# Mutating a minibinder against a Parabasalia trafficking protein particle complex subunit

Target: MSSKQLPDKKTIIPKQTYALLFSEIVQYCHQKSESSEQFSQQLADMGYPIGCTILEVLEQSSSTGYKRQSKAVPMLLQLKDKIWQYLFGYSAADLEQQIDDANCYMLYDNTPMITTYISYPQEIRKGFTCCSFVAGIIQGILCSSGFKCKVTAIPNPEENTYPDRVVFLIKFEEDYK

Starting binder: SEFKRDAEKLKKSLREAKKNGEDAYKYIQLLFIFMVTGPVKPEEEEEAERLTLELISELREEIKSQ

The two are predicted to dock like this:
């Protein structure tokens, strides 16, 4: 009984098909943007309502293993493992608390699905990541579950090992400890 | 199936946005949610992928036309 794997509630659409949709989302948001800052904001704005809807689905389903949390760290661990697995088919890599700000956390994804299949113009690359879309999703999930926060995606390459690594900076606006 | 019914609703949504001169913003959000949350039985897997590729193809054409 207790040894049961996480629920395999559905067959996952192949990563290649999923990546095609990501590429269309990126193209759509890029067309509506005049700067990398606007592009990041467009992506995050696209993702935020999706995050809210995903939380509603998680709350209605017992098969996902989602449980309502009232404290930040348990919620972020659930995000890292259960929610990431639900969204992308793998767990995020690491979760750390920022040394200088107890309300700020860093969630790492070493090989983000979205960036694996996307190329974009050289002039947009510095400080930019298409994972701003995922940051919007995270913010929607956390805010809808009662954790008011701002989420930012920041490129965090580890040379030769994880060149596409991203960190999601999650800054809670209140103390949820 | 419920998967097919939801796919038809998405196609209708895109056609209505096109007809009204609206952008594809809402369709994109609904399509992503459809892919992530849709229940798919193992025996429906190939058809689910085919329908999803059709929906993405319609989105691509709409984005090009904008």
């Amino acid at each position: 009984m207790s040894s049961k794997q996480l629920p395999d509630k559905k067959t996952i659409i192949p990563k290649q098909t999923y990546a095609l949709l990501f590429s269309e989302i990126v193209q759509y948001c890029h067309q509506k943007s005049e700067s990398s800052e606007q592009f990041s904001q467009q992506l995050a704005d696209m993702g935020y309502p999706i995050g809210c809807t995903i939380l509603e689905v998680l709350e209605q389903s017992s098969s996902t293993g989602y449980k309502r949390q009232s404290k930040a760290v348990p919620m972020l661990l659930q995000l890292k493992d259960k929610i990431w697995q639900y969204l992308f088919g793998y767990s995020a890599a690491d979760l750390e608390q920022q040394i200088d700000d107890a309300n700020c956390y860093m969630l790492y994804d070493n090989t983000p699905m979205i960036t694996t299949y996307i190329s974009y113009p050289q002039e947009i690359r510095k400080g930019f990541t298409c994972c701003s879309f995922v940051a919007g999703i995270i913010q929607g999930i956390l805010c809808s579950s009662g954790f008011k926060c701002k989420v930012t995606a920041i490129p965090n390459p580890e040379e030769n090992t994880y060149p596409d690594r991203v960190v999601f900076l999650i800054k809670f606006e209140e103390d949820y400890k | 199936s419920e998967f097919k019914r939801d796919a038809e609703k998405l196609k209708k949504s895109l056609r209505e946005a096109k007809k009204n001169g609206e952008d594809a913003y809402k369709y994109i959000q609904l399509l992503f949610i459809f892919m992530v949350t849709g229940p798919v039985k193992p025996e429906e897997e190939e058809e689910a992928e085919r329908l999803t590729l059709e929906l993405i193809s319609e989105l691509r054409e709409e984005i090009k036309s904008q």

Every structure and binding change here comes from computation, not measurement.

## E to Q at position 45, I to A at 56, R to K at 60

Q: How does this mutant compare with its parent, the starting binder?

A: Predicted binding is greatly reduced, and no reliable complex emerges. In the parent, I56 touches target L20 and L21, while R60 forms a salt bridge with target E24. Alanine plausibly leaves those leucines uncovered.

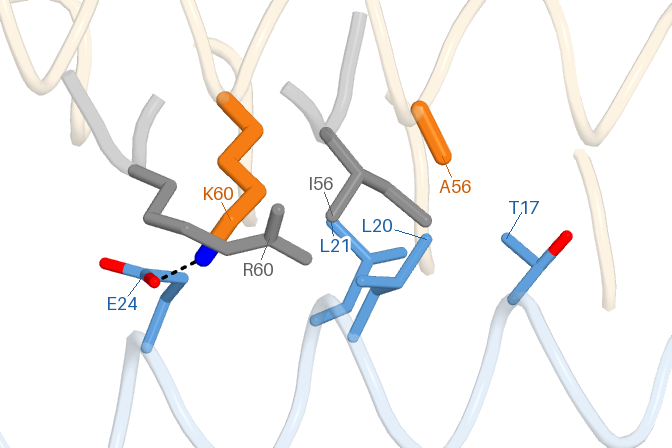
Binder mutations at 56 and 60 beside target L20, L21 and E24, with old side chains gray, new ones orange and target residues blue. Only one of the repeated predictions is pictured each time, with dashes for its possible hydrogen bonds; a bond that most other predictions lack is treated as absent in the text.

## T to V at position 37, E to D at 45, L to I at 53

Q: Do these conservative swaps matter?

A: The mutant is expected to be a weaker binder. Without threonine's hydroxyl, V37 keeps target V57 but loses Y86. I53 only grazes target T17, and D45 stays peripheral.

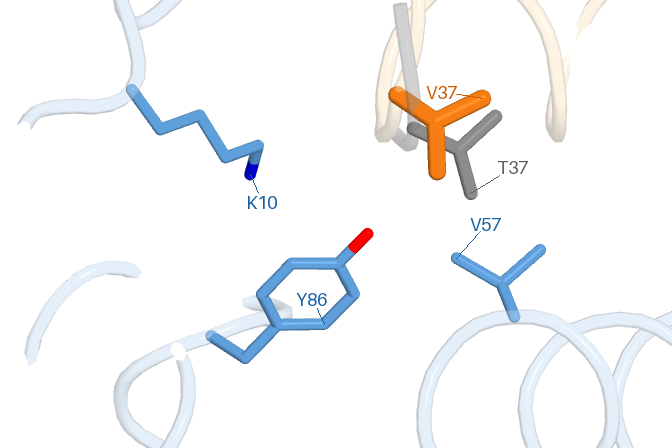
T to V at position 37, near target V57 and Y86.

## Y to F at position 25, M to L at 35, I to T at 56

Q: What do these slightly smaller side chains do?

A: They reduce predicted binding. Branched L35 loses target I13 and T17, which methionine reaches, and T56 loses target L21. F25 cannot make tyrosine's hydrogen bond to the target's D45 backbone.

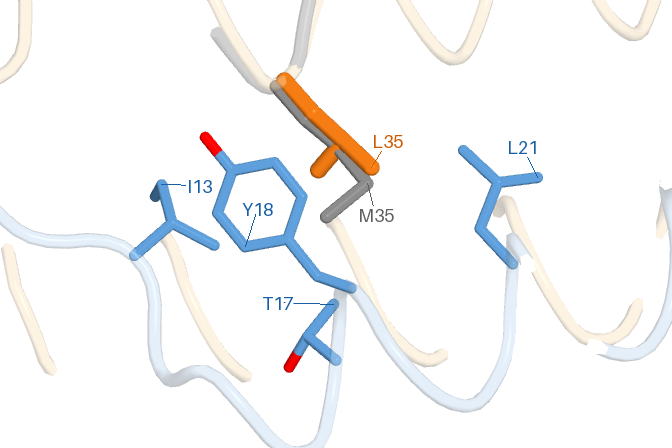
M to L at position 35, with target I13, T17, Y18 and L21.

## I to V at position 28, T to V at 37, R to N at 60

Q: How does this trio fare?

A: Predicted binding is sharply reduced, with no dependable model of the complex. Valine may underfill I28's place against target I25, Y28 and M46, and neutral N60 cannot form a salt bridge.

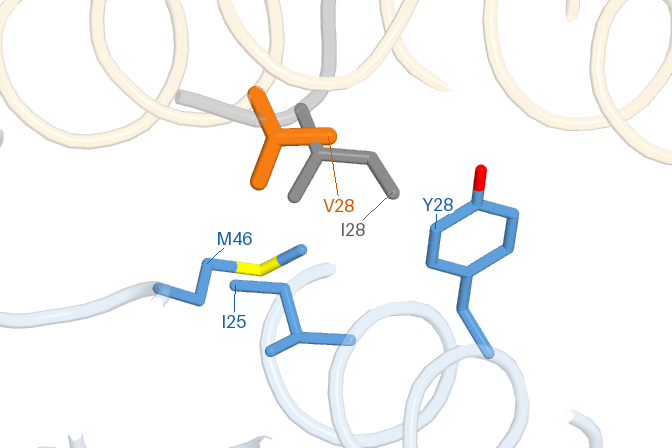
I to V at position 28, near target I25, Y28 and M46.

## A to I at position 24, Q to M at 29, M to F at 35

Q: What comes of a greasier second helix?

A: A much weaker binder is expected, and its placement is uncertain. Methionine cannot replace Q29's hydrogen bond to the target's M46 backbone, though the added bulk at 24 and 35 could also matter.

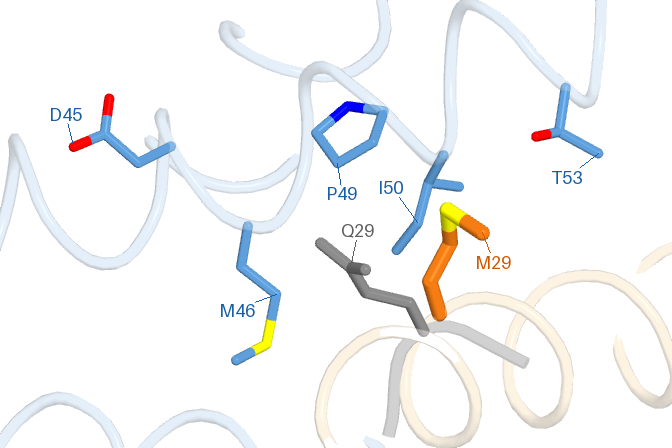
Q to M at position 29, beside target M46, P49 and I50.

## V to L at position 36, P to W at 39, E to Q at 45

Q: What happens with tryptophan in the binder's loop?

A: Predicted binding is far lower. W39 and Q45 gain hydrogen bonds to the target's backbone at K9 and I12, but L36 loses target Y86, and E49 loses its bond to target T17. The new loop contacts apparently fail to compensate.

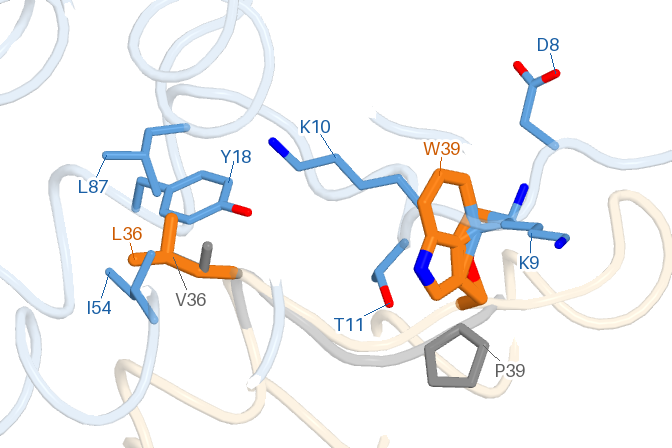
Mutations at 36 and 39, with target K9, K10, Y18 and L87.

## I to V at position 28, T to Y at 37, A to V at 48

Q: Does redistributing bulk change anything?

A: Predicted binding is heavily reduced, and the mutant finds no convincing fit. Tyrosine may crowd T37's spot by target V57 and Y86, while V28 again shortens a hydrophobic contact.

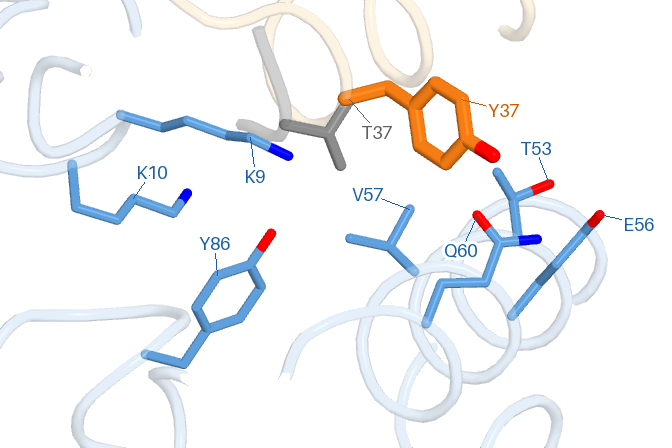
T to Y at position 37, near target V57 and Y86.

## Y to F at position 25, F to G at 32, I to T at 56

Q: How does a mutant with glycine mid-helix do?

A: It is expected to be a far weaker binder, with no trustworthy pose. The parent's F32 nestles among target L21, F22, I50, F133 and I137. Glycine would empty that pocket and could loosen the helix.

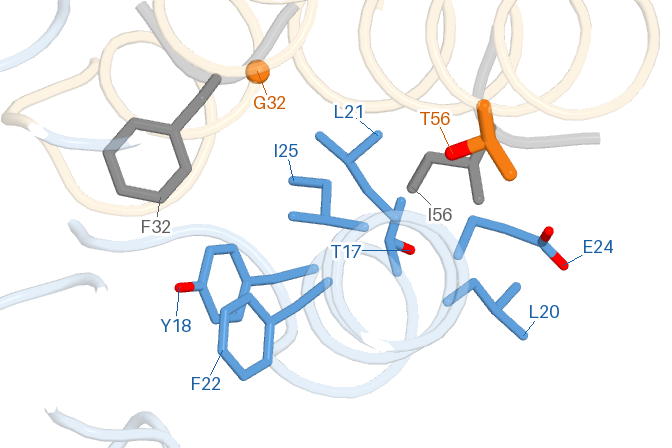
Mutations at 32 and 56, with target L20, L21 and F22.

## D to F at position 23, Y to F at 25, L to M at 59

Q: What is the effect of shedding polar groups?

A: Predicted binding is reduced. F23 gives up aspartate's salt bridge to target K32 and hydrogen bond to target Y28. F25 retains only target M46, although M59 adds target L21.

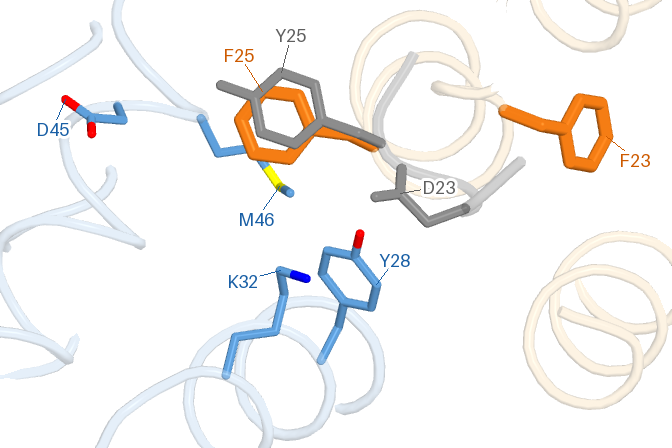
Mutations at 23 and 25, near target Y28, K32, D45 and M46.

## I to T at position 33, M to F at 35, G to A at 38

Q: How does the interface take these swaps?

A: A weaker binder is expected. F35 keeps methionine's partners and A38 makes no lasting contact. Smaller, polar T33 loses target I50, which may contribute, as may V36's loss of target Y86.

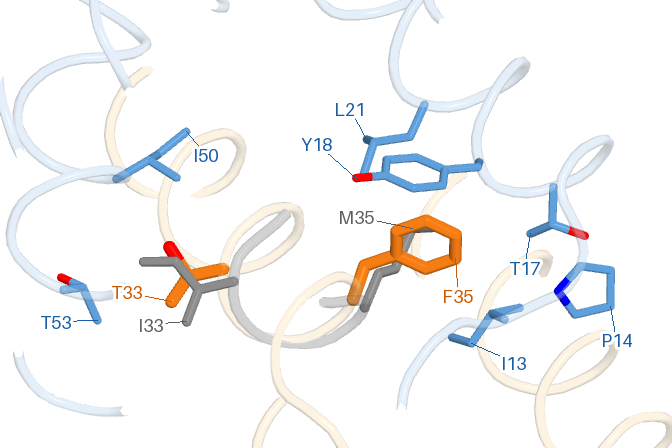
Mutations at 33 and 35, with target Y18, L21, I50 and T53.

## D to E at position 23, T to I at 37, G to L at 38

Q: What follows from enlarging all three?

A: Predicted binding drops steeply. E23 keeps its charge but loses target Y28 and K32, and I37 trades target Y86 for I54. L38 merely brushes the target and may strain a turn that suits glycine.

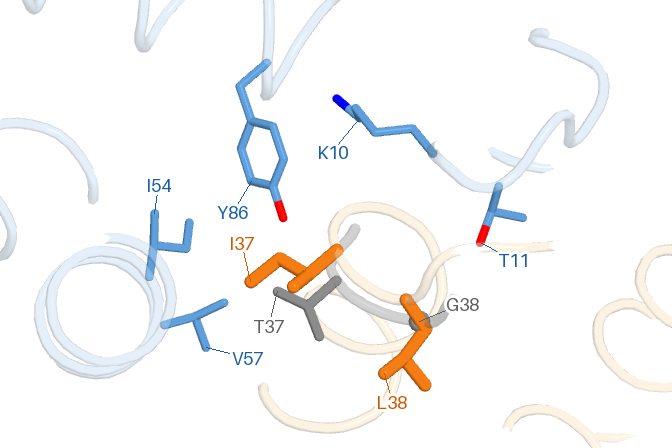
Mutations at 37 and 38, near target K10, I54, V57 and Y86.

## Y to F at position 25, F to G at 32, Q to L at 66

Q: What happens with these mutations together?

A: Predicted binding is much reduced, and the complex cannot be modelled reliably. Q66 hardly meets the target in the parent, so the missing F32 ring is the likeliest cause.

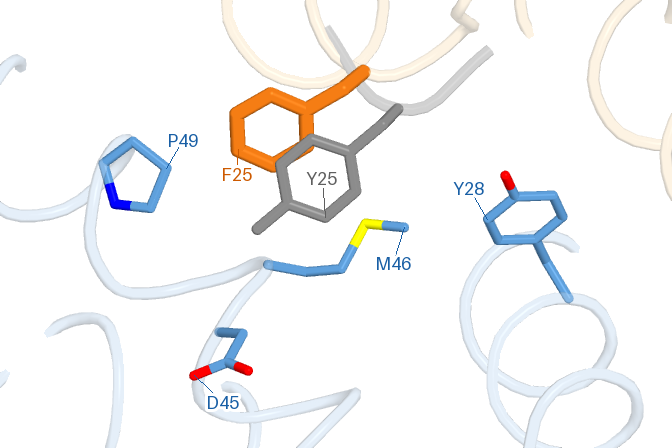
Y to F at position 25, beside target Y28, D45 and M46.

## D to E at position 23, E to Y at 49, R to K at 60

Q: How does this polar set compare?

A: It is expected to bind more weakly. Here E23 keeps its bonds to target Y28 and K32. However, Y49 loses glutamate's hydrogen bond to target T17, and K60 touches target E24 without arginine's salt bridge.

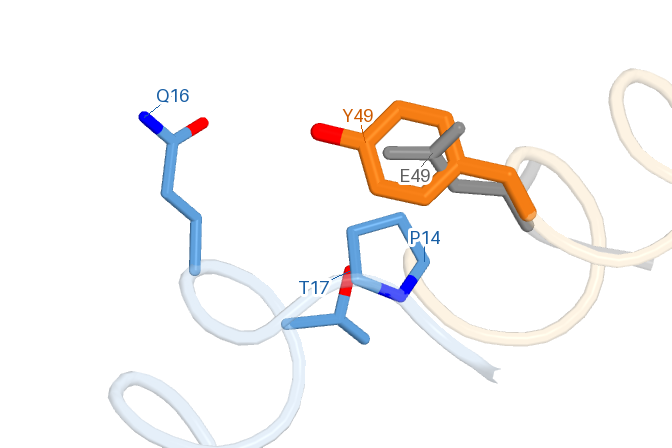
E to Y at position 49, near target P14 and T17.

## Y to F at position 25, T to I at 52, I to V at 63

Q: Where do these mutations leave binding?

A: Predicted binding is improved, and this mutant becomes the parent. F25 lies against target Y28, D45 and M46 without tyrosine's hydrogen bond, I52 keeps target T17, and V63 retains only target Y28. These contacts do not explain the gain, though isoleucine may suit the helix better than threonine.

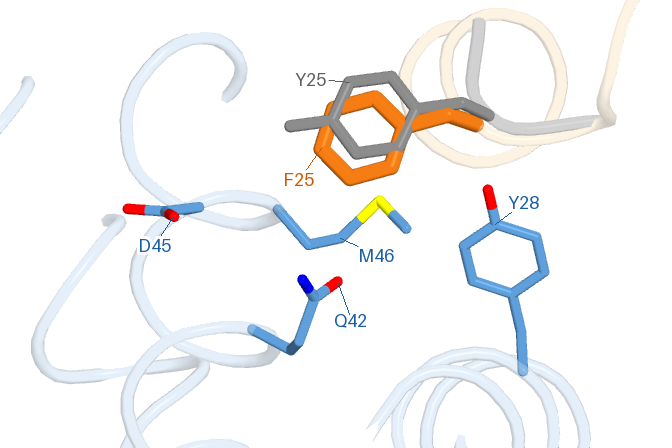
Y to F at position 25, with target Y28, D45 and M46.

## F to K at position 25, E to V at 62, V to I at 63

Q: What do these charge changes and a return to isoleucine bring?

A: A much stronger binder is expected, and it becomes the parent, keeping I52. K25 rests against target Y28 and M46, I63 regains target E24, and V62 makes no stable contact. Extra positive charge may suit the acidic target D45 and E24, but no new salt bridge appears and no single mutation can take the credit.

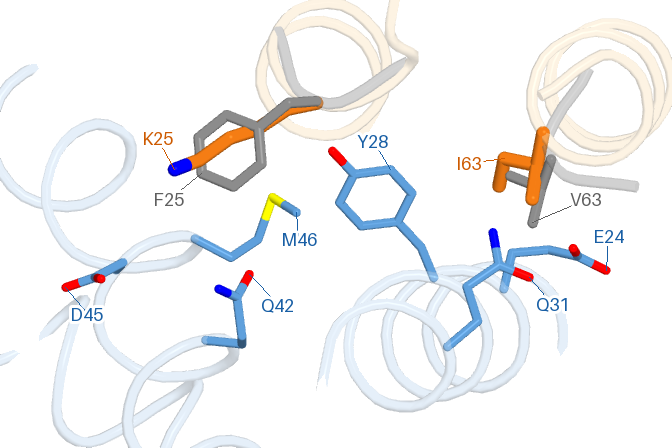
Mutations at 25 and 63, near target E24, Y28, D45 and M46.

## Q to R at position 29, V to F at 36, I to V at 63

Q: How do larger residues at 29 and 36 fare?

A: Predicted binding is about unchanged, so the parent stays. R29 adds a hydrogen bond to the target's D45 backbone, and F36 trades target Y86 and L87 for F22, F88 and M113. V63 nearly lets go, perhaps offsetting any gain.

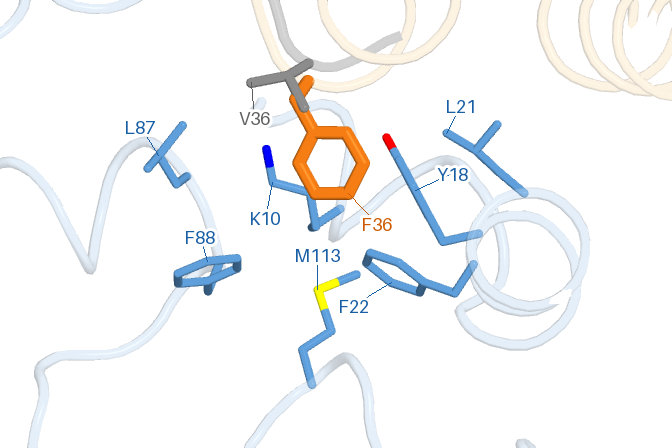
V to F at position 36, among target Y18, F22, F88 and M113.

## V to I at position 36, K to S at 41, L to I at 53

Q: Do these modest swaps register?

A: Predicted binding is essentially the same, and the parent is kept. I36, still hydrophobic, exchanges target L87 for I54, while I53 settles against target L20. Neither residue at 41 holds the target.

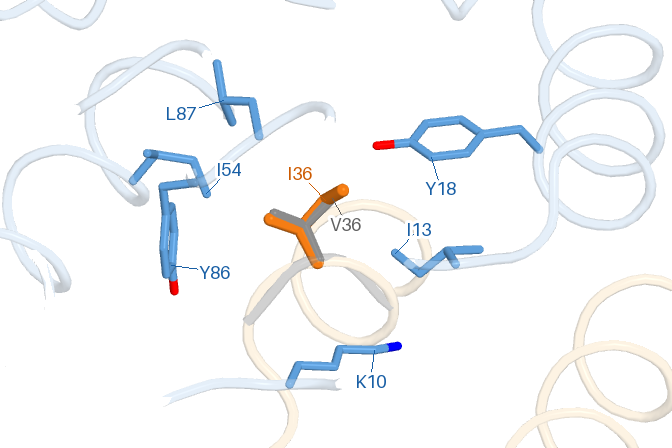
V to I at position 36, near target Y18, I54, Y86 and L87.

## K to R at position 25, M to F at 35, I to A at 56

Q: What is the net effect here?

A: This mutant is expected to be a weaker binder. R25 gains a hydrogen bond to target Q42, but F35 trades target I13 and Y18 for T17. A56 loses target L20 and L21, probably leaving a gap.

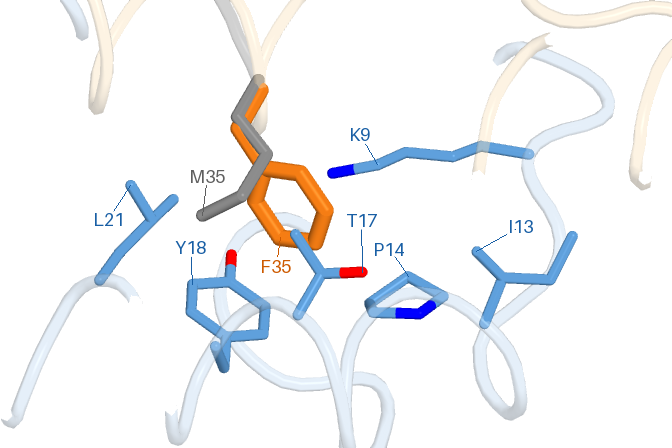
M to F at position 35, with target I13, T17, Y18 and L21.

## What the target wants

The best design carries Y to K at position 25, T to I at 52 and E to V at 62. It is predicted to bind far better than the start, with a confidently modelled interface.

Final binder: SEFKRDAEKLKKSLREAKKNGEDAKKYIQLLFIFMVTGPVKPEEEEEAERLILELISELREVIKSQ

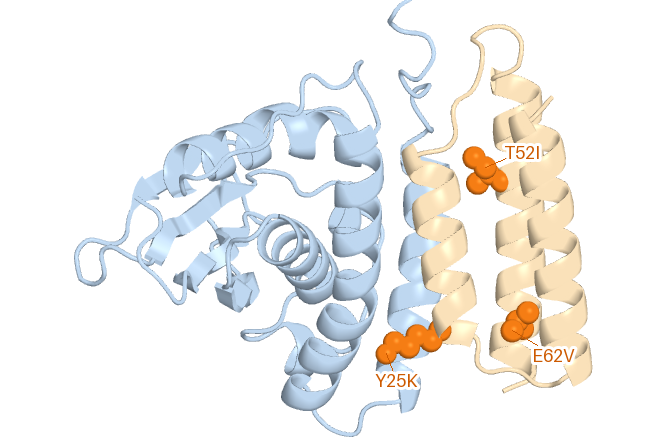
The final complex, with the target pale blue, the binder pale orange and the mutated side chains as orange spheres.

The predictions favor a hydrophobic core on the binder's second helix: aromatic F32 against target L21, I50, F133 and I137, flanked by I28, L31, I33 and flexible M35. Position 36 accepts valine, isoleucine or phenylalanine in the combinations tried, while 37 seems best with small, polar threonine. On the third helix, I56 covers target L20 and L21, and I63 meets target E24 and Y28.

Around that core, they favor D23 paired with target K32, R60 with target E24, E49 with target T17, and a hydrogen bond donor at 29 for the target's M46 backbone. Lysine suits position 25, at least alongside V62 and I63.

They disfavor shrinking 28, 32, 33 or 56, replacing M35 or T37, adding bulk at 38 or 39, and losing the salt bridges. Because mutations always come in groups here, each preference is an inference.